Ranking edits to a minibinder against a Campylobacter phage tail assembly protein

The target is a phage tail assembly protein from Campylobacter, or possibly one domain of it: MKEIKIKDEIWQMHAPKVRTIKMADENGGSDMVKTIYMIAALCNKTQDEVENLEFKEFMSLQKALNDFLDVRAE

The starting binder is: MNRRELRELREMTAELEALVNRAAALEAEWEAAGGGDKEIKAAIEDVLLDAVKVMWRIKMHQHRNPPEPSDREDVDRAYDLMQMAFDIFDRINA

Predicted complex (target, then binder):
């Protein structure tokens, strides 16, 4: 689990399960929609909440997601 | 990875490299302008968002097609480019 400061709150991003990765990858949307889906699922937030983030906040979550999905980390 | 899977990774890695190089060039312009030019900063951010899309494709490709030890250099290159993109993000938001 990773904690990311978003404005005045702390978002908790949980480690992805294989099913969550599969569901995000099978999403019918664009690559951006898929990565937003993944972040929303791992943080227990709505896609709208992720889509309304400022660039700095979104990139901080993307960095945390990148660390979770790093195939080398195992 | 088989030959096709490795070619796909290399193509996406090249796409990411082009985006990182473009972001780095814009970052140099941003620094030369004193680091306060909001139009240049927005341009960097747009490039970084495109990079995020490519990073997602690379990560899904690697999860669908798990790398073998012989693929390590190609895997390392892709992740090095991802780190370079995040380093640019960190510098412009310092």

All structures and outcomes here are computed predictions, and none comes from a laboratory measurement.

1. How does K to D at position 53 rate against the starting binder, our first reference? It is predicted to be harmful. On the binder's second helix, K53 rests against the target's D31 and M32. Aspartate keeps both contacts and adds a hydrogen bond to the backbone of M32, but it also puts a negative charge beside D31, which may cost more than the bond returns. The edit is dropped.

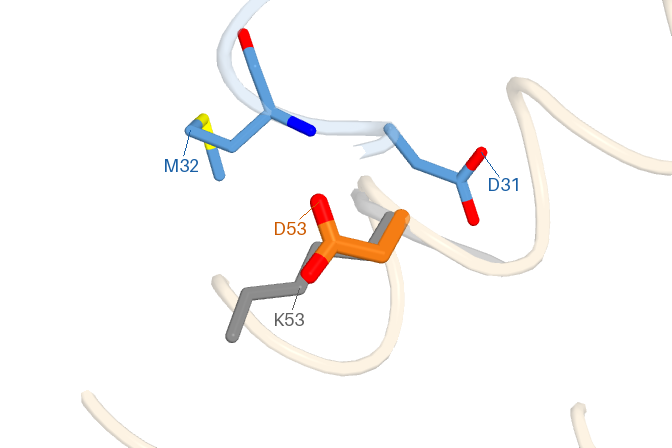
K to D at position 53, with the old side chain in gray, the new one in orange and the target's D31 and M32 in blue. Only one of the repeated predictions is pictured each time, with dashes for its possible hydrogen bonds; the description keeps to bonds found in a majority of the models.

2. Does the design with Y to D at position 79 gain or lose affinity compared with the reference? It loses a great deal of predicted affinity. Y79, on the binder's third helix, lies along the target's D70, V71 and R72 and hydrogen bonds to the backbone of its L69. Aspartate gives all of this up and sits close to the like charge of D70, so lost packing and repulsion probably add together. Tyrosine stays.

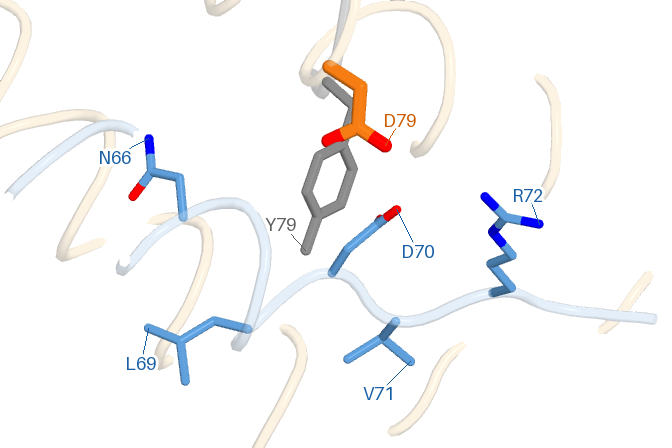
Y to D at position 79, with the target's N66, L69, D70, V71 and R72.

3. What happens to binding when the binder carries V to H at position 52 and F to Q at position 86? Predicted binding deteriorates sharply. The binder's V52, on the second helix, and F86, on the third, both touch the target's M59 and Q62, and F86 also reaches its K63 and N66. The edited binder cannot be placed reliably, so its contacts are unknown. Polar side chains may spoil a shared hydrophobic patch, though neither edit can be blamed alone. Both are discarded.

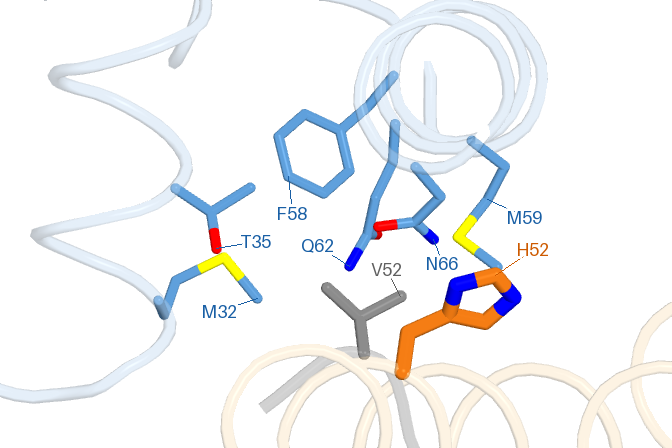
V to H at position 52, with the target's M32, T35, F58, M59, Q62 and N66.

4. Is the design with V to W at position 75 and Y to I at position 79 worth synthesizing for tighter binding? No, it is predicted to bind worse. On the binder's third helix, tryptophan at 75 meets the target's V71 where valine met its R72. Isoleucine at 79 still touches the target's D70 and R72, but loses V71 and has no hydroxyl for the backbone hydrogen bond. Either edit could be responsible, and neither is kept.

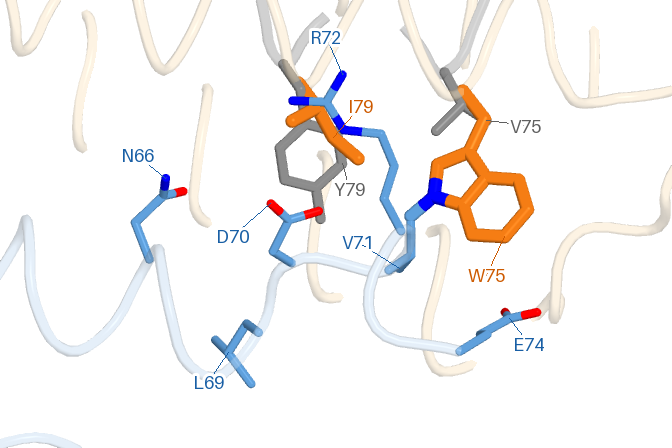
V to W at position 75 and Y to I at position 79, with the target's N66, L69, D70, V71, R72 and E74.

5. What happens to binding in the design with F to L at position 86? It is expected to fall steeply. Leucine is still hydrophobic, yet the binder no longer has a dependable modelled position on the target. This suggests that the surface formed by the target's M59, Q62, K63 and N66 needs the breadth of the flat phenylalanine ring. The reference keeps F86.

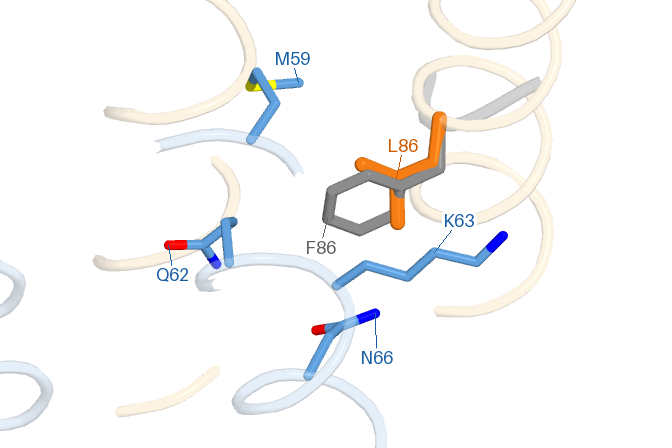
F to L at position 86, with the target's M59, Q62, K63 and N66.

6. How do L to V at position 48 and F to L at position 86 rate as a pair? They are very harmful to predicted binding. In the reference, L48 on the second helix leans on the target's F55, but the edited complex is too uncertain for contacts to be read. The edit at 86 causes a large loss by itself, so we learn only that valine at 48 does not rescue it. Both edits are set aside.

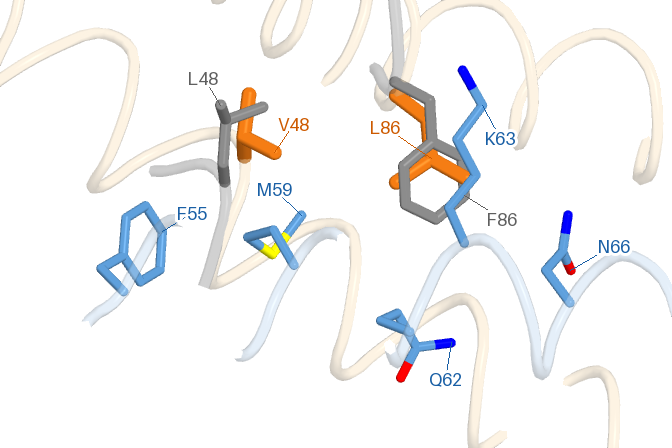
L to V at position 48 and F to L at position 86, with the target's F55, M59, Q62, K63 and N66.

7. Does E to I at position 31 gain or lose affinity for the target? Neither; predicted affinity is about the same. This position is on the binder's first helix, and neither glutamate nor isoleucine makes lasting contact with the target, which probably explains why removing a charge matters so little. The reference is unchanged.

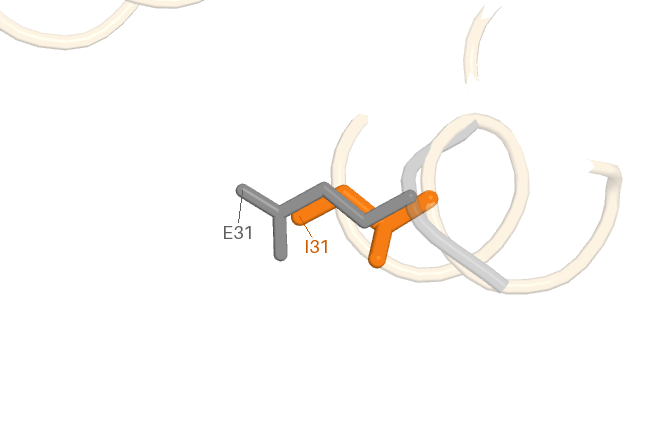
E to I at position 31, with no target residue near enough to be drawn.

8. What happens to binding when the binder carries K to N at position 59? Binding is predicted to improve. From the second helix, both side chains hydrogen bond to the target's N66 and touch its L69. With asparagine, the binder's W56 and M60 also reach L69, and W56 meets the target's D25, although the binder's Y79 loses its bond to the target backbone. The shorter amide may let its neighbors settle closer. This design becomes the reference.

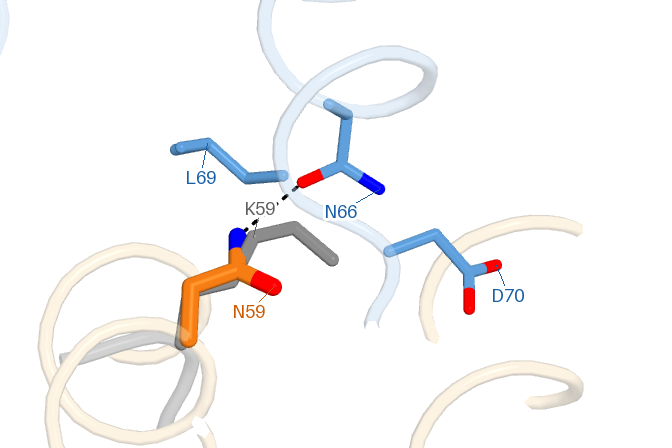
K to N at position 59, with the target's N66, L69 and D70.

9. Is the design with W to L at position 56 worth making if the goal is tighter binding? No, it is expected to bind far worse. From the binder's second helix, W56 spans the target's A24, D25, D31, K34, T35, M38 and L69. Leucine reaches only K34 and T35, and the binder's M60 also slips off L69. Leucine seems too small for the surface that tryptophan's fused rings cover, so tryptophan stays.

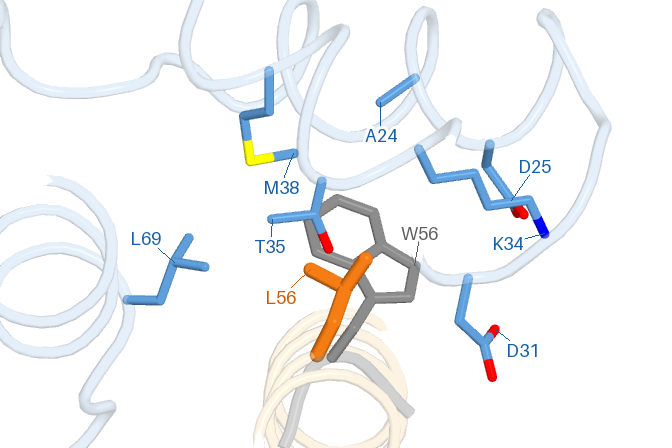
W to L at position 56, with the target's A24, D25, D31, K34, T35, M38 and L69.

10. What happens to binding in the design with V to I at position 75 and D to P at position 90? It is predicted to stay put. Both sites are on the third helix. Isoleucine touches the target's R72 as valine did, while proline gives up a salt bridge to the target's K63. The binder also loses N59's hydrogen bond and some packing against the target's L69. The contacts do not explain why these losses are tolerated. Neither edit is carried forward.

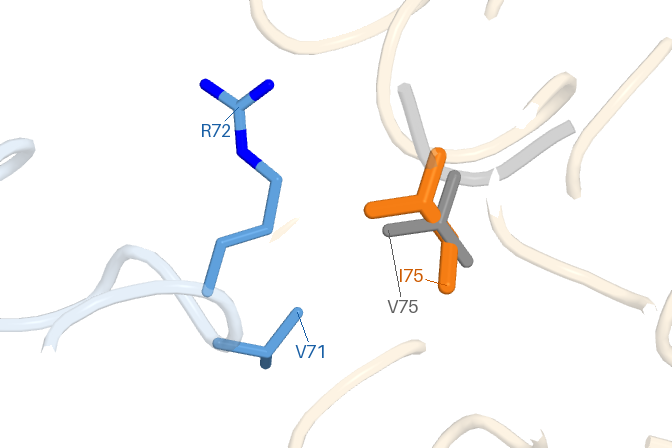
V to I at position 75, with the target's V71 and R72.

11. How does K to A at position 53 rate as an edit? It is predicted to be beneficial. Alanine only grazes the target's D31 and M32, where lysine lay against them. The binder's N59 also loses its hydrogen bond, so the contacts offer no clear reason for the gain. Since aspartate fares worse than lysine here, one reading is that the site prefers a small, uncharged side chain. This design, carrying A53 and N59, is the new reference.

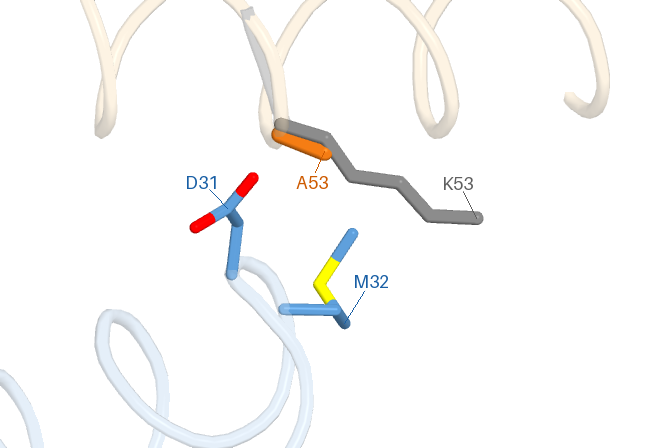
K to A at position 53, with the target's D31 and M32.

12. Does the design with E to L at position 45 gain or lose affinity? It loses heavily in the prediction. Both side chains reach from the second helix to the target's F55, but with leucine the binder's L48 no longer touches that ring, although N59 regains its hydrogen bond. Leucine may disturb the local packing, but the contacts hardly account for so large a drop. The reference keeps E45.

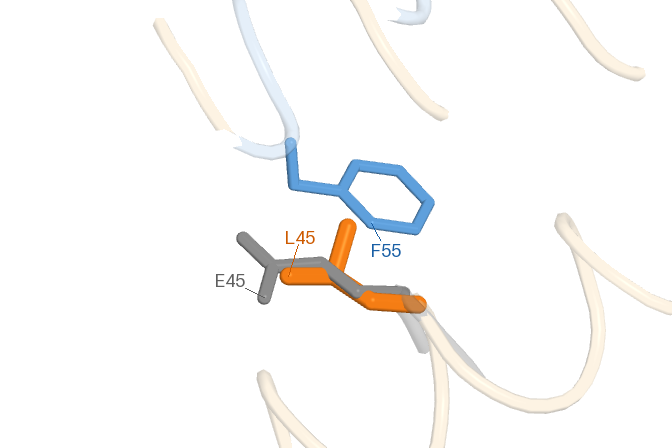
E to L at position 45, with the target's F55.

13. What happens to binding when the binder carries Y to R at position 79 and F to V at position 89? Modelled binding improves. Arginine forms a salt bridge with the target's D70 and a hydrogen bond to the backbone of its N66. Further along the third helix, valine keeps contact with the target's F55 and M59 but not its K56. The binder's N59 recovers its hydrogen bond, while its D80 and D90 lose salt bridges. Charge pairing with D70 would fit the poor result for aspartate at 79, but neither edit is tested alone. Both enter the reference.

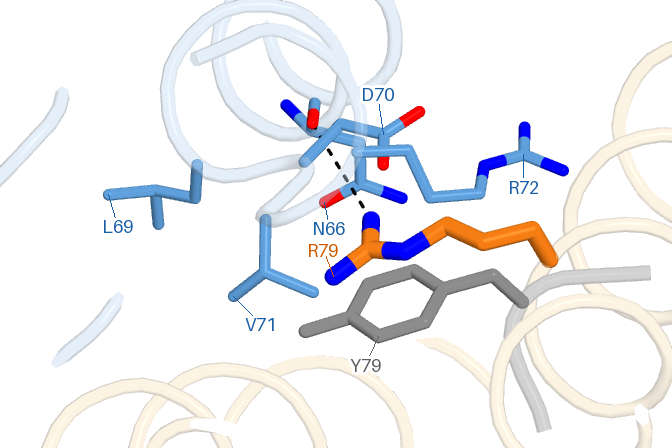
Y to R at position 79, with the target's N66, L69, D70, V71 and R72.

14. Is the design with V to L at position 52 and M to G at position 55 worth synthesizing? No, its predicted binding is far worse. Leucine keeps the target's M59 and Q62 but loses its M32 and F58, which valine touches in this reference. The binder's M55 only brushes the target's N66, and glycine makes no steady contact. Leucine may fit badly, or flexible glycine may loosen the second helix. Both edits are dropped.

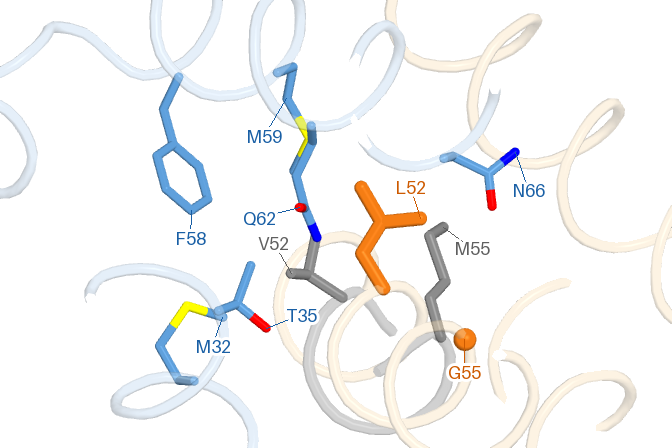
V to L at position 52 and M to G at position 55, with the target's M32, T35, F58, M59, Q62 and N66.

15. What happens to binding in the design with L to P at position 48 and Q to I at position 62? Computed binding goes down a long way. Proline still touches the target's F55, while isoleucine scarcely reaches the target's V71, against which glutamine rested. Proline lacks the backbone hydrogen that helical bonding needs and may distort the second helix, which holds both sites, but the two effects cannot be separated. The reference stands.

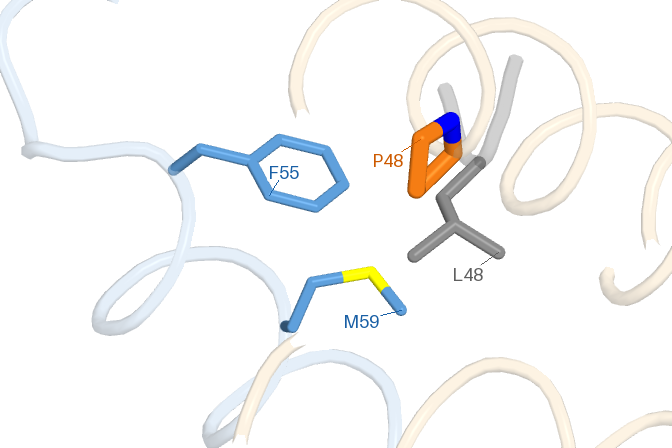
L to P at position 48, with the target's F55 and M59.

16. How do R to K at position 57 and R to M at position 72 rate together? They are predicted to be neutral. On the second helix, lysine stays against the target's D31 but loses arginine's salt bridge. On the third, methionine removes a positive charge that sat near the target's own R72. A lost attraction and a relieved repulsion may cancel, or both may matter little. Neither edit is adopted.

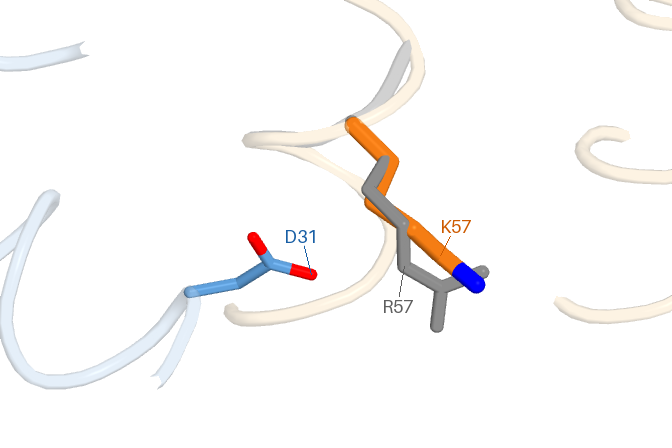
R to K at position 57, with the target's D31.

17. Does the design with A to S at position 53 and W to F at position 56 gain or lose affinity? It is expected to lose affinity. Serine, like alanine, hardly meets the target's D31 and M32. Phenylalanine holds the target's D31, K34 and T35 but misses its A24, D25 and M38. The smaller ring is a plausible cause, given the result for leucine at 56, though serine may contribute. The reference keeps A53 and W56.

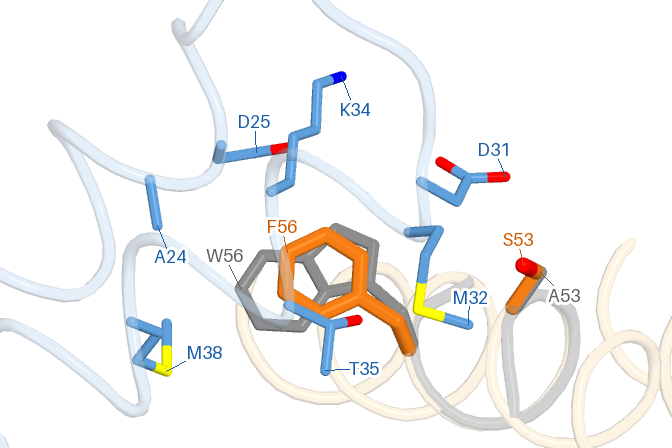
A to S at position 53 and W to F at position 56, with the target's A24, D25, D31, M32, K34, T35 and M38.

18. What happens to binding when the binder carries V to H at position 89? Binding is predicted to deteriorate. Histidine touches the target's F55 and M59, as valine does, and adds its K56, while the binder's N93 loses contact with that lysine. A polar ring probably suits the hydrophobic F55 and M59 less well than valine does. The edit is not kept.

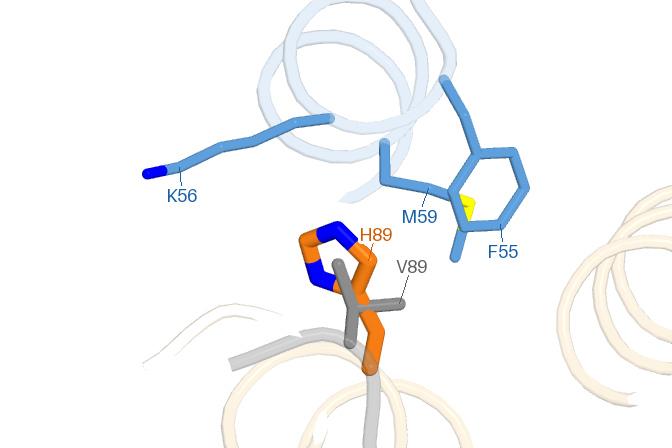
V to H at position 89, with the target's F55, K56 and M59.

The best overall is design 13, which is predicted to bind far better than the start. It carries K to A at position 53, K to N at position 59, Y to R at position 79 and F to V at position 89.

Its sequence is: MNRRELRELREMTAELEALVNRAAALEAEWEAAGGGDKEIKAAIEDVLLDAVAVMWRINMHQHRNPPEPSDREDVDRARDLMQMAFDIVDRINA

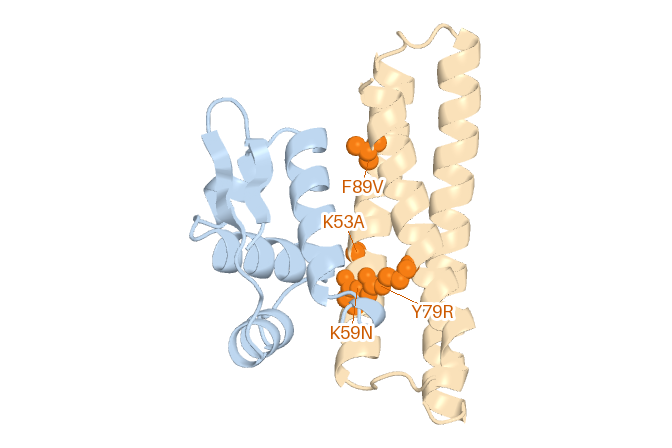
The whole final complex, with the target in pale blue, the binder in pale orange and the side chains that differ from the start as orange spheres.

The predictions favor a binder that meets this target with its second and third helices and two large aromatic side chains: W56 across the target's A24, D25, D31, K34, T35 and M38, and F86 against its M59, Q62, K63 and N66. They also favor glutamate at binder position 45, a small uncharged residue at 53, a short amide at 59 and a compact hydrophobic residue at 89. Arginine at 79, opposite the target's D70, is supported only by a paired edit, as is keeping the binder's hydrophobic L48 and V52.

The predictions argue against shrinking either aromatic residue, placing an acid at binder position 53 or 79 beside the target's aspartates, and using leucine at 45 or histidine at 89. With less certainty, they also argue against proline or glycine within the binder's second helix.